# Shaping a nanobody against a 3H domain-containing protein

The starting design is a nanobody that meets its target, a 3H domain-containing protein from Eubacteriales, with all three CDR loops and part of its framework.

Target sequence: MIATPRGYILAQKKTGLVRRIPCRHKAQEMKEEMEILVDNGCTILDVIVEHPVYGQLVGQLNASTRYDISEFLKKVEKSEAAPLCGLTGGVHLHTVVCPDETAYKRVTDELRARGFLYE

Starting nanobody: QVQLQESGGGLVQAGGSLRLSCAASGTTRNILYTGWYRQAPGKEREFVATIYNGGETEYADSVKGRFTISRDNAKNTVYLQMNSLKPEDTAVYYCAVMRFTTESTRYWGQGTQVTVSS

Here is the predicted structure of the unmutated complex.
Amino acid sequence: MIATPRGYILAQKKTGLVRRIPCRHKAQEMKEEMEILVDNGCTILDVIVEHPVYGQLVGQLNASTRYDISEFLKKVEKSEAAPLCGLTGGVHLHTVVCPDETAYKRVTDELRARGFLYE
Amino acid sequence: QVQLQESGGGLVQAGGSLRLSCAASGTTRNILYTGWYRQAPGKEREFVATIYNGGETEYADSVKGRFTISRDNAKNTVYLQMNSLKPEDTAVYYCAVMRFTTESTRYWGQGTQVTVSS
């Protein structure tokens, strides 16, 4: 037990900014969109689709690197299930963890420039 | 916020037709889809039809071929054309929109009564 008068030693926990980014793109653009996120240091936790019948559908991704994206896409190709991002006209949400606000702004600016940001 | 006003409900004979309207006002940017749902007394609200921002539509099996959903973007209004109505279609019909930004929010109208008499 380490008791300090004023929280002298706080356990530093690596945390990022948790943000949700609404995206829209063609299915073939899914790789490019995800790479923008990870190349800027963000981790893609999930894909969220708001389905009119089933409500919120969430697919876990937990992708931090291009390798993670490549492995995810291989799984999607082998599956008979359509990827979640193809539902609802290609509109989906990503929960991401970015290292800081600057990374988040770069990501959203790049997504906007490529036409992937849903706004 | 999005505000929805349904209209067009009423009493109609079986085999008849009605057209429901759902007019959206307020913050109408970023609407992902607009849908119709219905609730009969003693039953849970059920999906009827939806139109996505891109124009694609989906229908519940029970209404396919009889109901048509459409949109007039200039008026921010979505319509439900209901043909060949049956007594089983009797319900309160609700319009709902999904506004999709960094926070997803579903907004509901107050509902309009549709009654189909035999």

Residues are numbered sequentially along each chain, without an antibody numbering scheme. The nanobody's Y33, Y37, F47, T50 and Y52 gather around the target stretch from E50 to V53. In CDR3, M98, F100 and S104 all touch target E50, while CDR1 reaches target V91, Y118 and E119.

All structures and effects described here are a model's predictions, plausible but untested by experiment. Each mutant is compared with the baseline, the best design so far.

## 1. What does Y33S do in CDR1?

Result: The replacement is computed to be strongly unfavorable. Y33 lies against target E50, H51 and P52 and hydrogen-bonds to the backbone of the first two. With serine, the model cannot place the nanobody reliably, perhaps because so small a side chain leaves that surface uncovered.

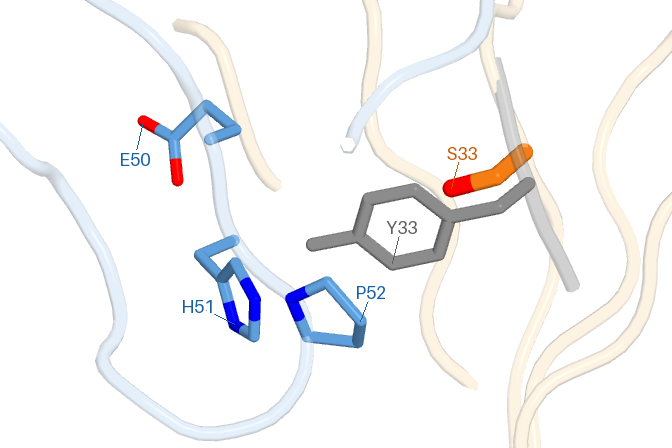
Y33S beside target E50, H51 and P52, with the old side chain gray, the new one orange and target residues blue. The close-ups each come from a single predicted structure, whose polar contacts are dashed; the text counts only contacts that most of the models share.

## 2. How do L32Y and F100T fare together?

Result: The pair is computed to be favorable and becomes the baseline. L32 touched target T88 and V91, whereas Y32 rests on G90 and V91 and hydrogen-bonds to the V91 backbone. In CDR3, the smaller T100 keeps target V91 and L93 from phenylalanine's broader footprint.

Elsewhere, binder N53 gains a hydrogen bond to target Y118, Y33 lets go of target H51, and Y52 leaves target T88. The new hydrogen bonds may outweigh these losses, but neither replacement can be credited alone.

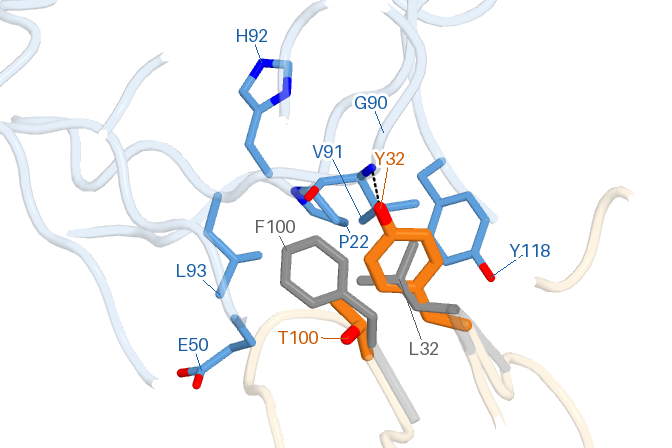
L32Y and F100T among target residues including G90, V91, L93 and Y118.

## 3. What happens with M98K in CDR3?

Result: This mutant is computed to be strongly unfavorable. M98 rests against target E50, and lysine might seem a natural partner for that acid, yet no dependable binding arrangement emerges. Methionine's uncharged packing may be what this spot needs.

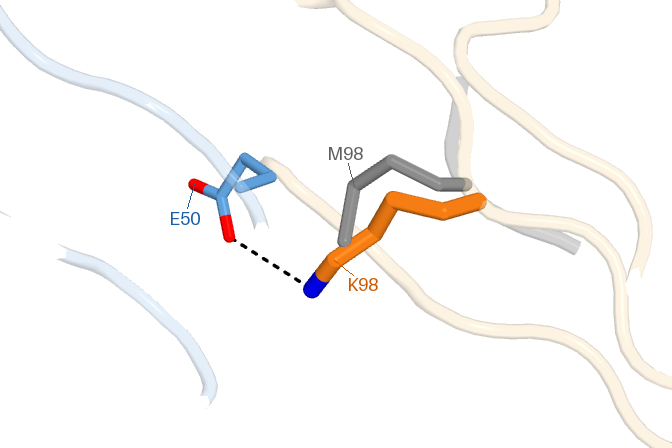
M98K next to target E50.

## 4. What about I31K with Y32K?

Result: The two lysines are computed to be unfavorable. I31 only grazed target Y118, while K31 hydrogen-bonds to it through its backbone. K32 loses tyrosine's contact with target G90, keeps V91, and adds hydrogen bonds to target T88 and the E50 backbone. The extra bonds do not explain the outcome, though stripping water from two charges may be costly.

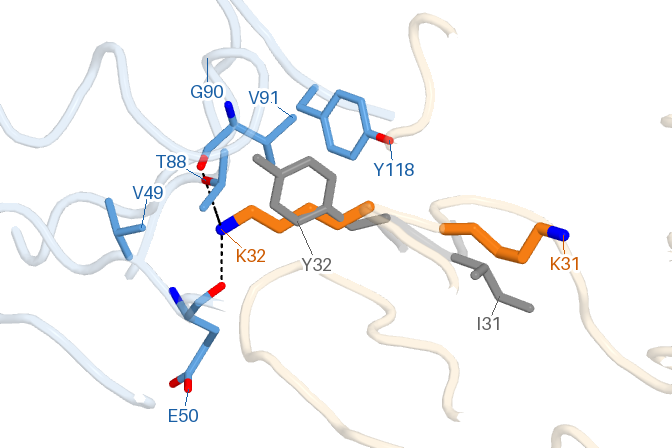
I31K and Y32K near target E50, T88, G90, V91 and Y118.

## 5. How does CDR3 respond to S104V?

Result: Valine is computed to be highly unfavorable. S104 sits against target E50, and the mutant has no trustworthy pose. A branched, nonpolar side chain may fit poorly beside the carboxylate.

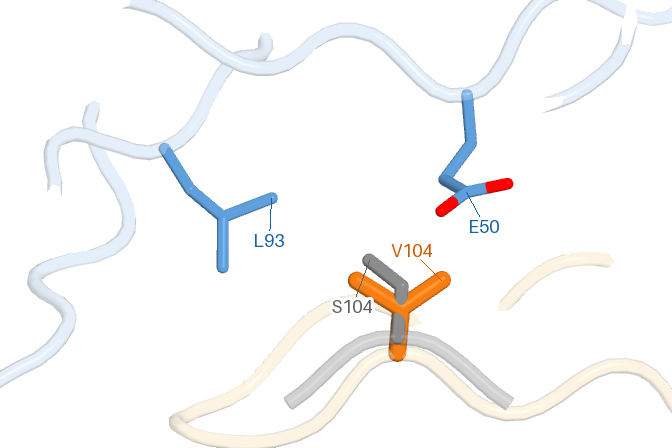
S104V with target E50 and L93.

## 6. What does S104R do at the same site?

Result: Arginine, too, is computed to be highly unfavorable. Although its charge complements target E50, the nanobody's placement again becomes uncertain. Taken with valine, this suggests that the site needs something both small and polar.

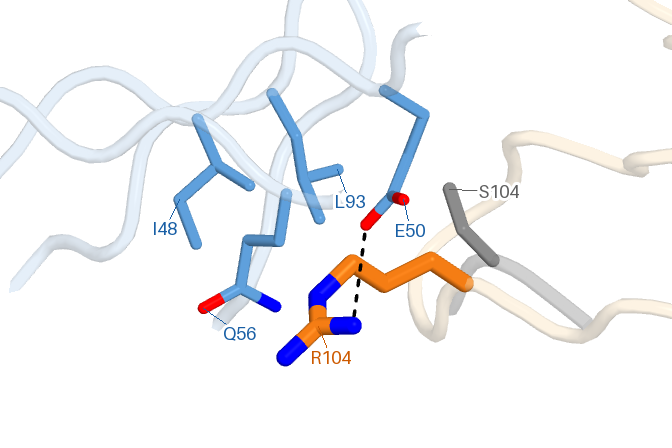
S104R with target I48, E50, Q56 and L93.

## 7. What comes of N53D in CDR2?

Result: N53D is computed to be favorable and is carried forward. Aspartate keeps asparagine's hydrogen bond to target Y118 and adds a salt bridge to target R24, while binder Y33 gains packing against target E50. The likely benefit is a complementary charge with almost no change in shape.

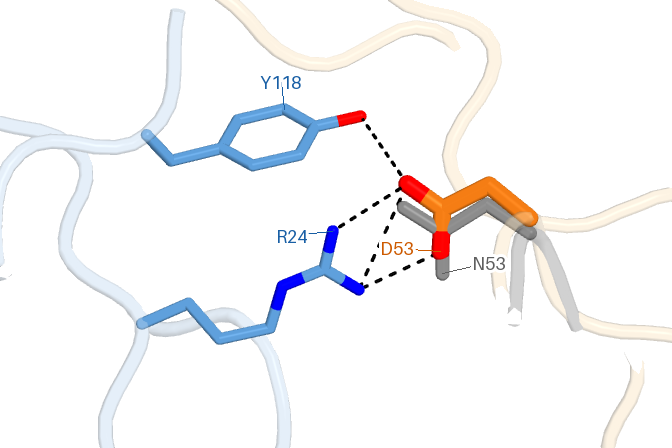
N53D beside target R24 and Y118.

## 8. How does E58W fare?

Result: The mutant is computed to be unfavorable. In CDR2, E58 scarcely reaches target P52, whereas tryptophan leans on target H51. That added contact leaves the decline unexplained.

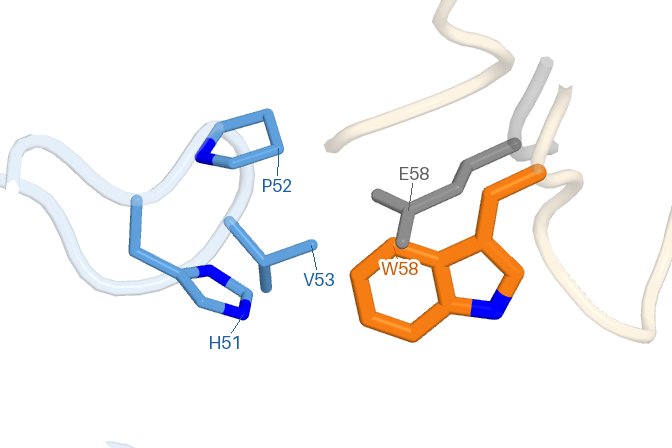
E58W near target H51, P52 and V53.

## 9. What changes with D53Q?

Result: Glutamine is computed to be unfavorable. It still hydrogen-bonds to target Y118 and also packs against it, but the salt bridge to target R24 disappears. Both neutral amides now trail aspartate, which points to charge as the useful feature.

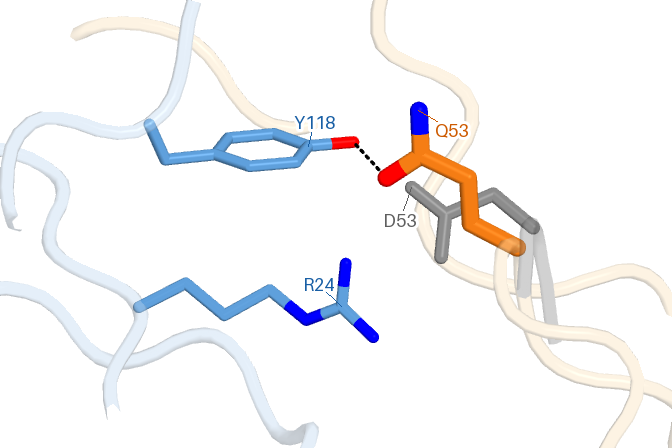
D53Q beside target R24 and Y118.

## 10. What is the effect of T100I?

Result: This replacement is computed to be favorable and joins the baseline. Isoleucine touches the same target residues as threonine does in the preceding baseline: V91, L93 and Y118. A fully nonpolar side chain probably suits this hydrophobic patch better. Binder Y33 also regains its hydrogen bond to the target H51 backbone, and S104 forms one with target E50.

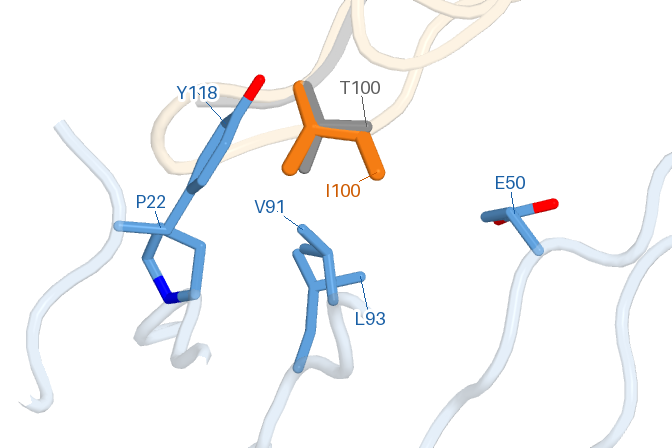
T100I among target P22, E50, V91, L93 and Y118.

## 11. What does Y52M do in CDR2?

Result: The change is computed to be about neutral, so the baseline stays. Tyrosine packs against target P52, which methionine only brushes. Binder F47 loses its contact with that proline, and Y33 its bond to the target E50 backbone, apparently at little cost.

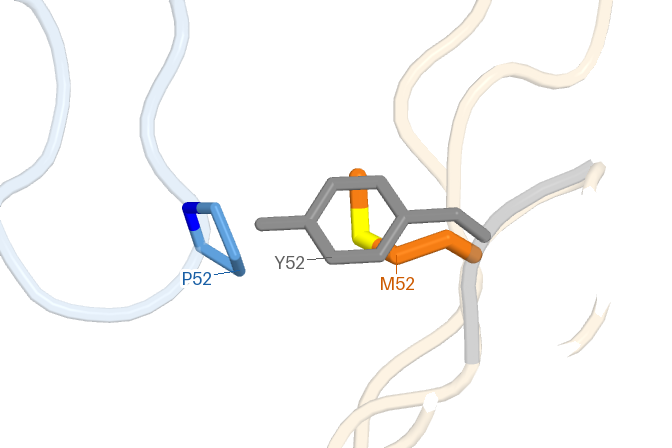
Y52M next to target P52.

## 12. How do I31S and Y33F fare as a pair?

Result: Together they are computed to be roughly neutral and are not kept. Binder position 31 hardly meets target Y118 either way. F33 lacks tyrosine's hydrogen bonds but covers target E50, H51 and P52, while binder R106 picks up a bond to the H51 backbone. The ring may matter more than its hydroxyl, though the accompanying changes could mask a loss.

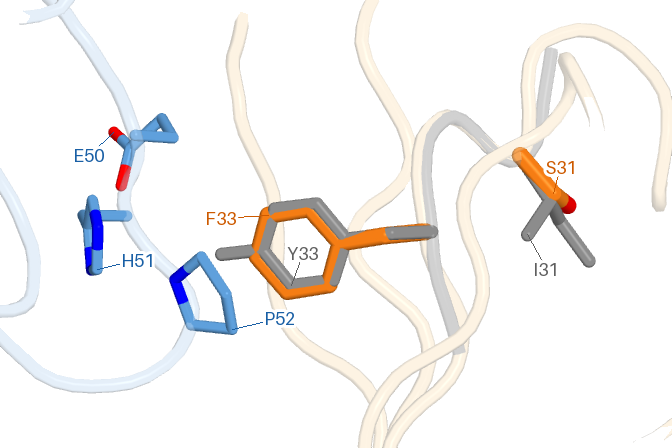
I31S and Y33F with target E50, H51 and P52.

## 13. What about Y33R?

Result: Arginine is computed to be unfavorable here. It preserves the hydrogen bonds to the target E50 and H51 backbone and still touches P52, but no longer packs against E50. Binder Y52 also slips off target P52. Hydrogen bonds alone seem unable to stand in for an aromatic ring.

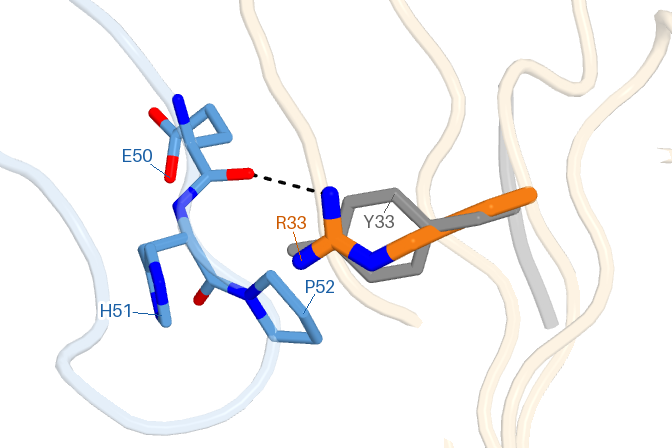
Y33R beside target E50, H51 and P52.

## 14. How does CDR2 respond to D53W?

Result: D53W is computed to be unfavorable. Tryptophan trades the salt bridge with target R24 for packing against R24 and V91. Binder Y32 loses target G90 and shifts its hydrogen bond from the V91 backbone to that of T88, and Y33 loses its bond to target E50. Bulk appears a poor substitute for charge.

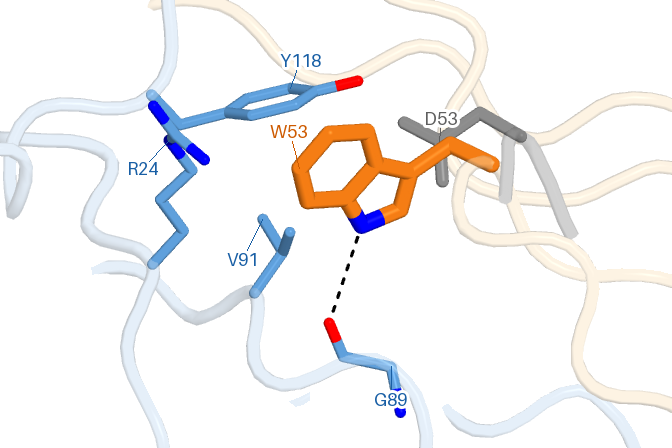
D53W among target R24, G89, V91 and Y118.

## 15. What follows from R106K in CDR3?

Result: The swap is computed to make little difference, and arginine stays. R106 skims target E50, H51 and G55, while lysine skims P52. Although binder Y33 loses its hold on target E50, position 106 itself looks peripheral.

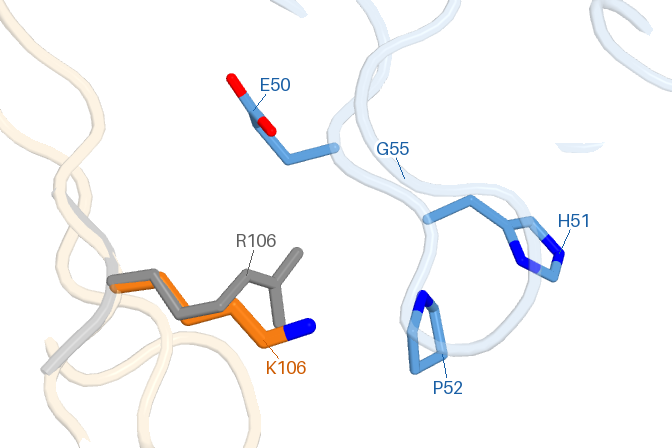
R106K near target E50, H51, P52 and G55.

## 16. What do Y32F and Y33T do together?

Result: This mutant is computed to be strongly unfavorable. F32 touches target T88 and V91 but gives up G90 and the hydrogen bond to V91. T33 makes no lasting contact where tyrosine engaged target E50, H51 and P52, and binder Y52 moves from target P52 to T88. The earlier Y33S mutant makes the missing ring a plausible cause, but the two replacements are not separated here.

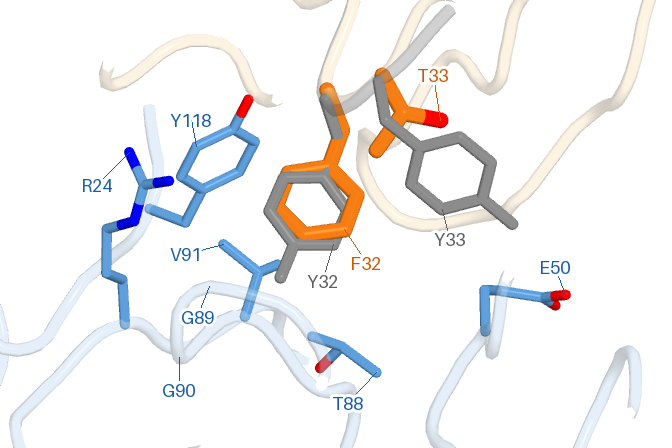
Y32F and Y33T with target residues including E50, T88, G90 and V91.

## The final design and what this target wants

The best design is mutant 10, which carries L32Y, N53D and F100I relative to the start. It is computed to be far more favorable than the starting nanobody, with a confidently predicted interface.

Final sequence: QVQLQESGGGLVQAGGSLRLSCAASGTTRNIYYTGWYRQAPGKEREFVATIYDGGETEYADSVKGRFTISRDNAKNTVYLQMNSLKPEDTAVYYCAVMRITTESTRYWGQGTQVTVSS

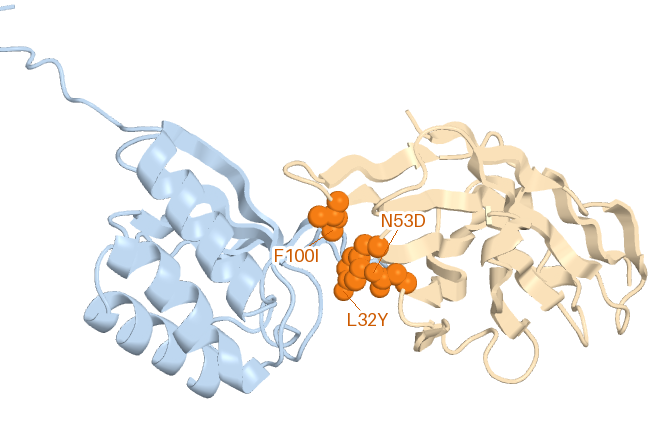
The final complex, with the target pale blue, the binder pale orange and side chains that differ from the start as orange spheres.

The predictions favor an aromatic ring at binder position 33, over target E50 to P52, with binder Y37, F47 and T50 also surrounding the proline. They favor a negative charge at 53, facing target R24, and nonpolar isoleucine over threonine at 100, against target V91, L93 and Y118. Tyrosine at 32 fits along target G90 and V91, though its contribution is never isolated. Beside target E50, the preferred residues are methionine at 98 and small, polar serine at 104.

The predictions argue against shrinking position 33, removing the charge at 53, putting tryptophan at 58 or valine at 104, and chasing target E50 with positive charges at 98 or 104. Positions 52 and 106 tolerate the replacements tried. Across these mutants, a side chain's fit to its surroundings appears to matter more than how many contacts it makes.